Substitutions in a minibinder against a bacterial winged helix-turn-helix transcriptional regulator

Target sequence: MKVKLLELTENNNHPFGNVLGREVFKRLQNVVDSNPGCKSFEISLEGIVATDSSFPRESVIALAKQLCGEKYFFITDVSSTDLIDNWDYAAIAKQQSMIVVLAGGVRVIGPEAKSSTKALLDVVLGRNGVSTANVAKSLNISVQNASTRLKKLSSEGVIMRSEVSSPTGGIEFIYSGPNISA

Starting binder sequence: SKKEELKELIEEFVKTFLKARSNGEKVSESRIKNWIKQVFKAEGLSSFSDEVFEIVMERLKAAQ

All structures and binding effects described here are predicted by computation and are not experimental results.

Candidate 1. W35F changes a tryptophan in binder helix 2 that rests against target loop residues H14, P15, F16, A50, T51 and D52. The modelled interaction gets stronger. F35 keeps all these contacts except P15, although binder R31 loses a hydrogen bond to target S54. The smaller ring probably fits more comfortably between the loops while still covering them. This candidate becomes the parent, the design on which further substitutions are made.

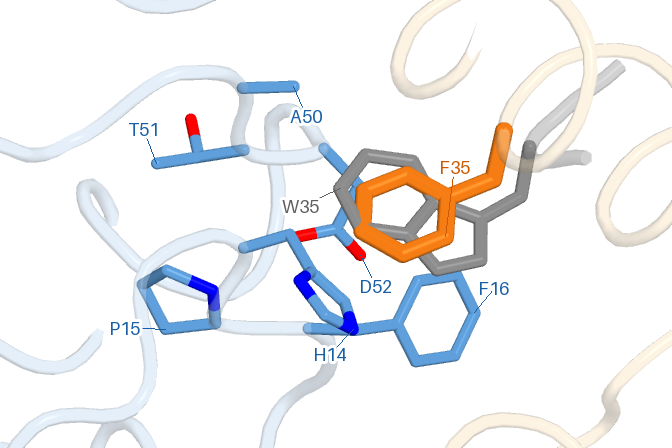
W35F beside target H14, P15, F16 and A50 to D52, with the old side chain gray, the new one orange and target residues blue. The close-ups each come from a single predicted structure, whose polar contacts are dashed; the text follows the consensus of the predictions, so the two can differ.

Candidate 2. A20E in helix 1 is paired with E43K in helix 2. A20 has no lasting target contact, and E43 only grazes target N13 and V49. By the score, the pair is superior, and both substitutions are kept. E20 lies against target F16, G17 and V19 and hydrogen-bonds to the backbone of N18 and V19, while K43 stays peripheral. Binder K19 now reaches target V19, and binder E25 trades its G17 and N18 backbone contacts for an N18 side-chain hydrogen bond and a salt bridge with target R22. A carboxylate suits exposed backbone amides, making E20 the likelier contributor, though neither substitution is tested alone.

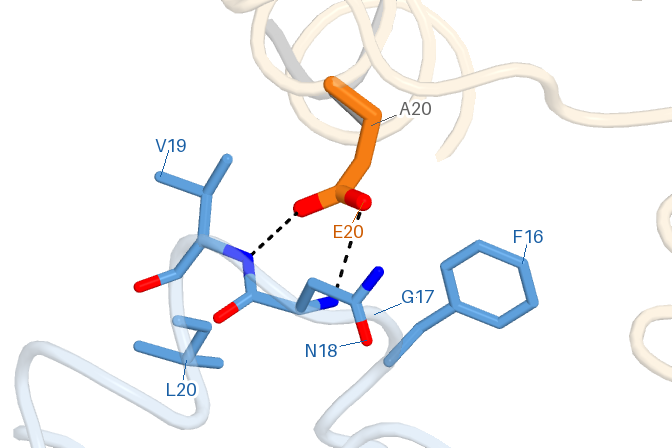
A20E with target F16 to L20.

Candidate 3. E12L and V39L alter two neighbors of target H14: E12 in helix 1 hydrogen-bonds to it, and V39 in helix 2 leans on it. The modelled interaction is much weaker, and no reliable binding pose emerges. Leucine cannot make the hydrogen bond and may crowd position 39, but the two effects cannot be separated.

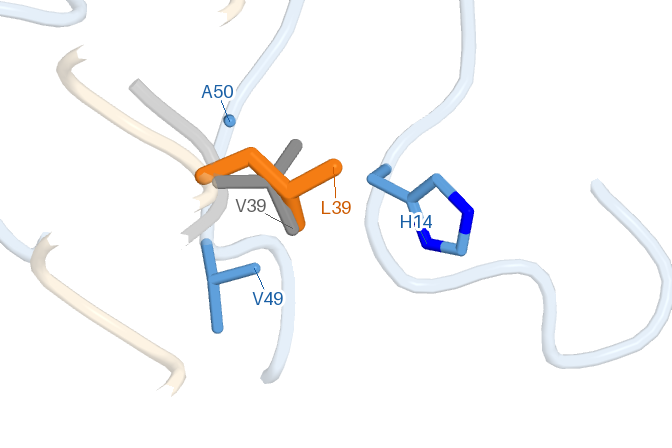
V39L with target H14, V49 and A50.

Candidate 4. Q38R replaces a helix 2 glutamine that touches target A50 and hydrogen-bonds to N86 and the T51 backbone. The result is far inferior by the score. The binder cannot be placed with confidence, perhaps because a long, charged side chain is hard to accommodate beside A50, even with target D82 nearby.

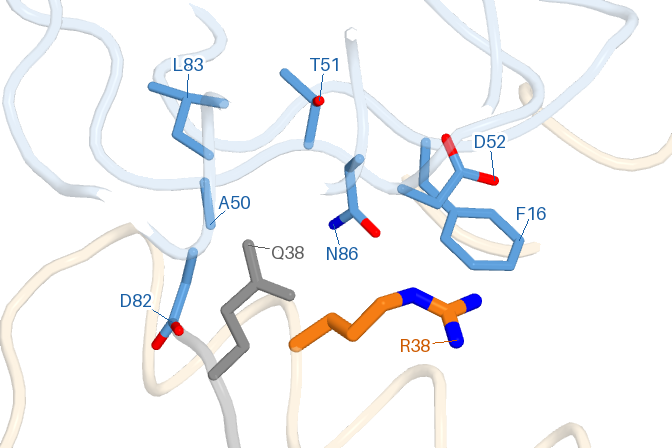
Q38R laid onto the parent's pose, with target A50, T51, D82, L83 and N86.

Candidate 5. A42R enlarges a helix 2 alanine that sits against target V49. The modelled interaction weakens sharply, leaving no dependable pose. A close, nonpolar contact plausibly has too little room for arginine.

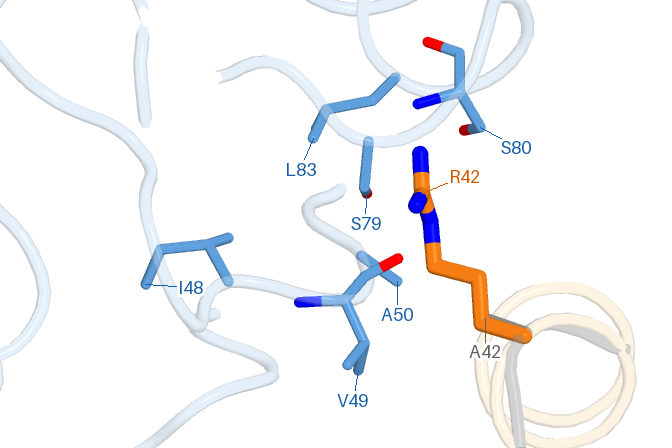
A42R overlaid on the parent's pose, with target I48, V49, A50 and L83.

Candidate 6. F13Y and E20Q both fall in helix 1, where F13 touches target H14 and E20 holds the target's F16 to V19 stretch. This candidate scores far below the parent, and its placement is uncertain. The neutral amide may grip the backbone less well than a carboxylate, or the added hydroxyl may disturb packing near H14.

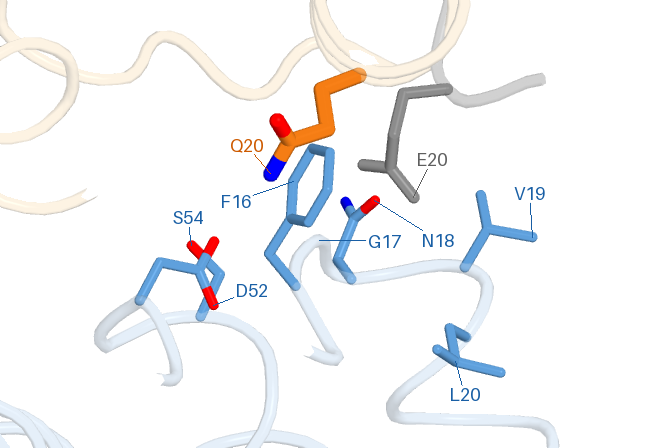
E20Q with target F16 to L20, D52 and S54.

Candidate 7. Q38M removes the glutamine that meets target A50, T51 and N86, while F48Y changes a helix 3 residue with no persistent target contact. Together they strengthen the modelled interaction, and both enter the parent. M38 gives up the hydrogen bonds and nestles against target A50, D82 and L83; Y48 stays off the interface. A flexible, uncharged side chain seems to suit this partly hydrophobic patch, although a contribution from Y48 cannot be excluded.

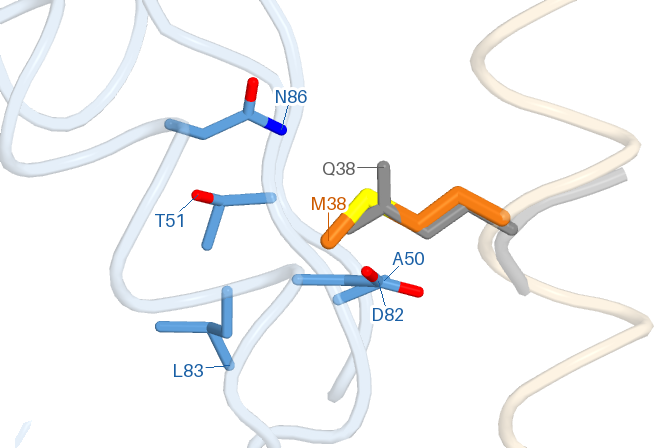
Q38M with target A50, T51, D82, L83 and N86.

Candidate 8. N23D alters a helix 1 contact with target V19, and F35H replaces the ring spanning target H14, F16 and A50 to D52. The combination is inferior by the score. D23 keeps V19 and forms a salt bridge with target R22, but binder E25 loses its own. H35 hydrogen-bonds to the target H14 backbone while losing A50 and D52. The salt bridge may merely have changed hands while a more polar ring covers less surface, though neither effect is isolated.

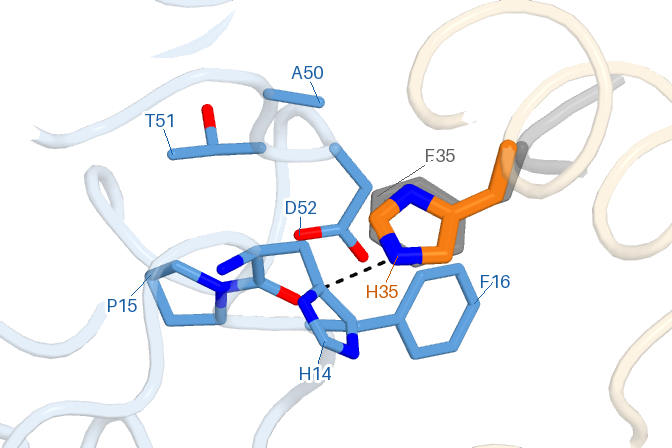
F35H with target H14, P15, F16 and A50 to D52.

Candidate 9. F35V puts a small, branched side chain in place of the same ring between the target loops. The modelled interaction gets much weaker. V35 reaches only target F16, and its neighbors shift: binder E20 and V27 lose F16, and binder F13 moves from H14 to F16. Hydrophobicity alone appears insufficient without the reach to span both loops.

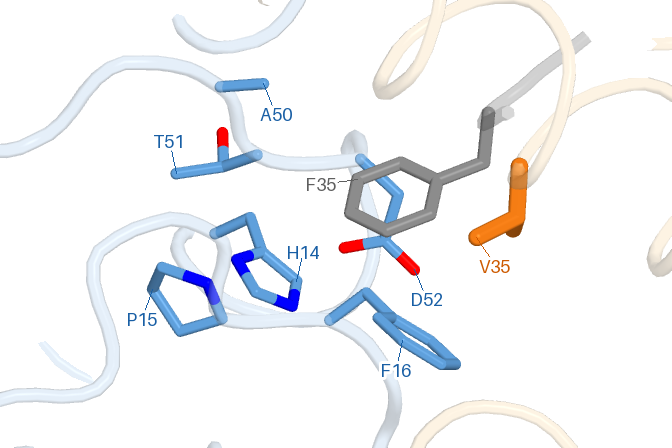
F35V with target H14, P15, F16 and A50 to D52.

Candidate 10. E20K reverses the charge of the residue that hydrogen-bonds to the backbone of target N18 and V19. By the score it is greatly inferior, with no trustworthy pose. Lysine cannot accept hydrogen bonds from backbone amides, which supports the idea that E20 anchors helix 1.

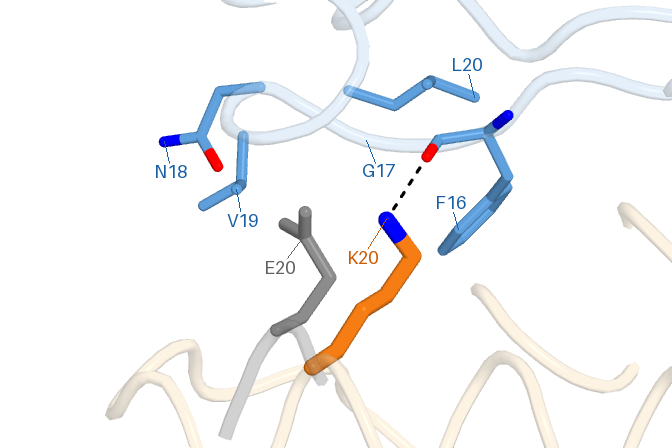
E20K with target F16 to L20.

Candidate 11. E20N shortens and neutralizes that backbone-binding residue, and A42L adds bulk where alanine meets target V49. A large drop in the modelled interaction follows, and the binding geometry is unresolved. Asparagine may fall short of the backbone, leucine may crowd V49, or both.

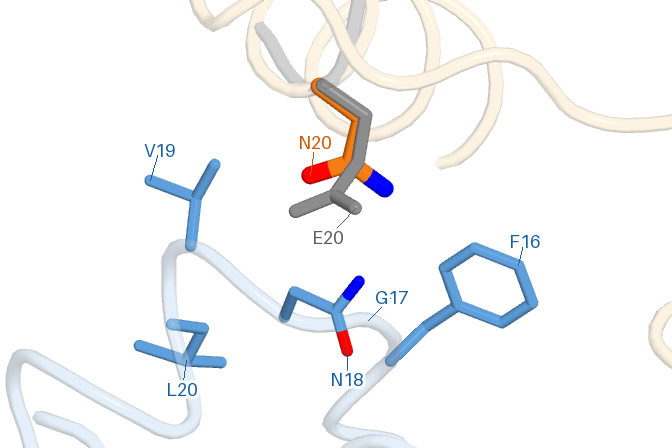
E20N laid onto the parent's pose, with target F16 to L20.

Candidate 12. R31I replaces a helix 2 arginine that touches target F16, forms a salt bridge with D52 and, in this parent, hydrogen-bonds to S54. The modelled interaction is far weaker. I31 retains only F16, and binder F13 loses target H14. The charged, hydrogen-bonding tip thus seems to supply much of arginine's value here.

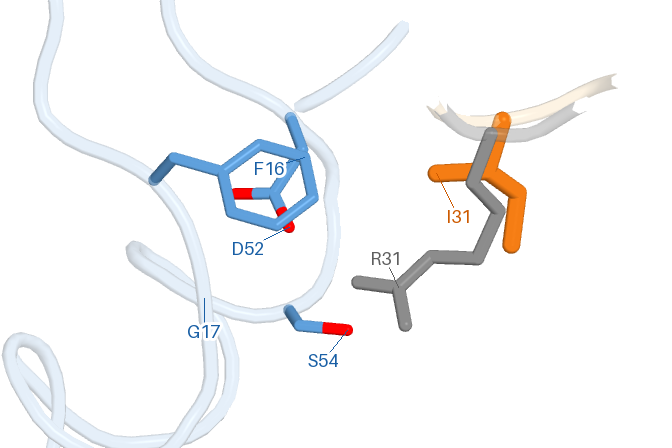
R31I with target F16, G17, D52 and S54.

Candidate 13. N23A trims the helix 1 side chain lying against target V19. The score is essentially unchanged, and the parent keeps N23. A23 scarcely reaches V19, suggesting that this contact contributes little.

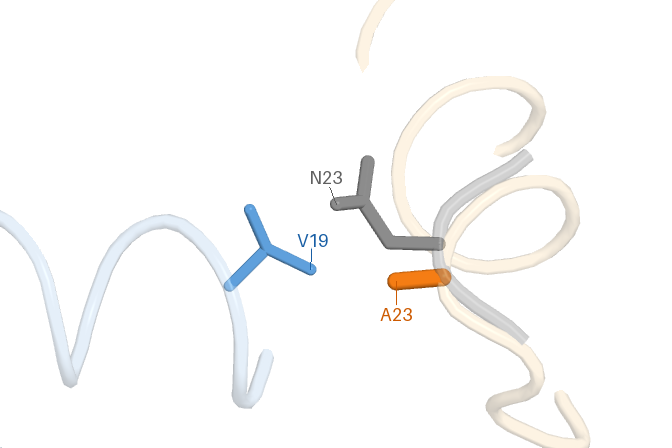
N23A with target V19.

Candidate 14. A42L, this time alone, replaces the alanine facing target V49. It ranks far below the parent. L42 touches both V49 and A50, but binder M38 loses target L83 and binder E20 loses target F16. The extra bulk probably props the surfaces apart. With the arginine result, this points to a limit on size regardless of polarity.

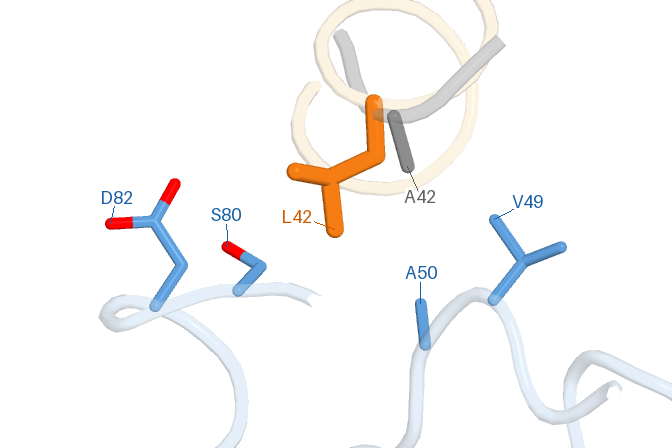
A42L with target V49, A50, S80 and D82.

Candidate 15. N34D adds a negative charge at a helix 2 position that makes no consistent contact with the target. The modelled interaction gets stronger, and D34 is carried forward. It makes no consistent target contact either, so the contacts do not explain the gain.

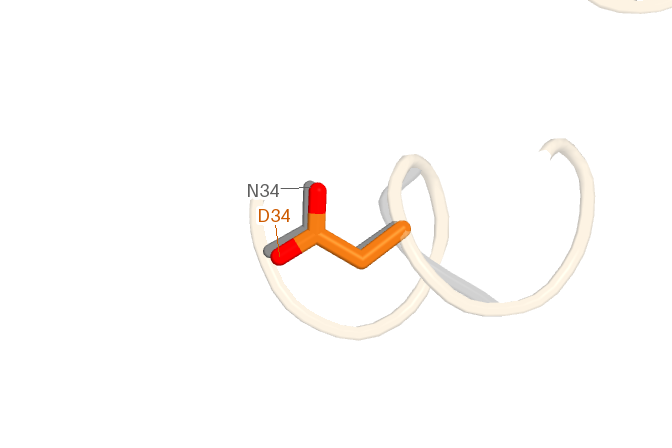
N34D, with no target residue near enough to be drawn.

Candidate 16. E12R replaces the hydrogen-bond partner of target H14, and E25A truncates the binder loop residue that engages target N18 and R22. The pair is inferior by the score. R12 touches H14 without a hydrogen bond, while A25 only brushes N18 and has no salt bridge. Either loss of polar pairing could account for the decline.

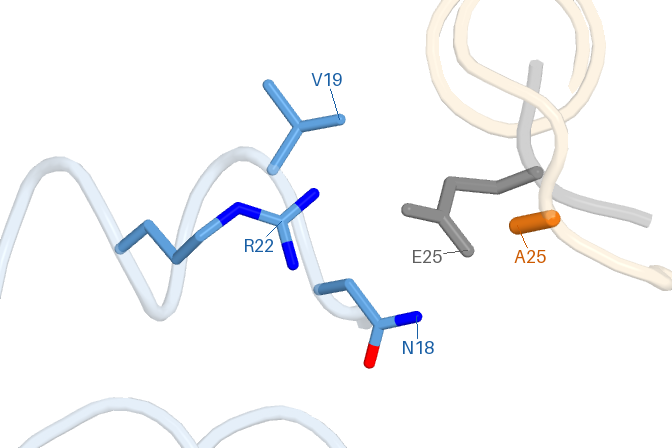
E25A with target N18, V19 and R22.

The best design overall is candidate 15, which carries A20E, N34D, W35F, Q38M, E43K and F48Y. It is far superior to the starting binder by the score, and its interface is predicted with confidence.

Final binder sequence: SKKEELKELIEEFVKTFLKERSNGEKVSESRIKDFIKMVFKAKGLSSYSDEVFEIVMERLKAAQ

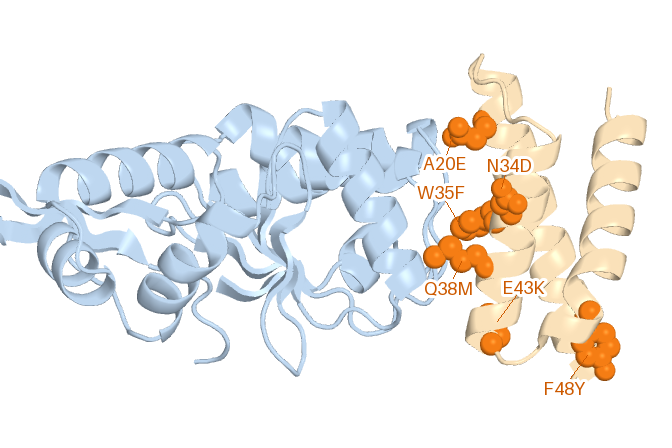
The final complex, with the target pale blue, the binder pale orange and side chains that differ from the start as orange spheres.

The predictions favor a binder that covers the target's H14 to F16 and V49 to D52 loops with fitted nonpolar side chains and places polar anchors around them. Position 35 does best with phenylalanine, ahead of the bulkier tryptophan and well ahead of valine. Binder F13, T16, F17, V27 and V39 complete the packing around target H14 and F16. Position 42 needs to stay small against target V49, and methionine at 38 appears to suit target A50 and L83.

The best-supported anchors are binder E20, on the target N18 and V19 backbone, and binder R31, on target D52 and S54. Binder E12 and E25, which pair with target H14 and with N18 and R22, look worth keeping, though they are changed only alongside other substitutions. Binder K41 forms an untested salt bridge with target D82. Position 23 tolerates alanine, and aspartate at 34 is favored without an evident contact. The predictions argue against bulk at 42, arginine at 38, lysine at 20, a small side chain at 35 and a purely hydrophobic one at 31.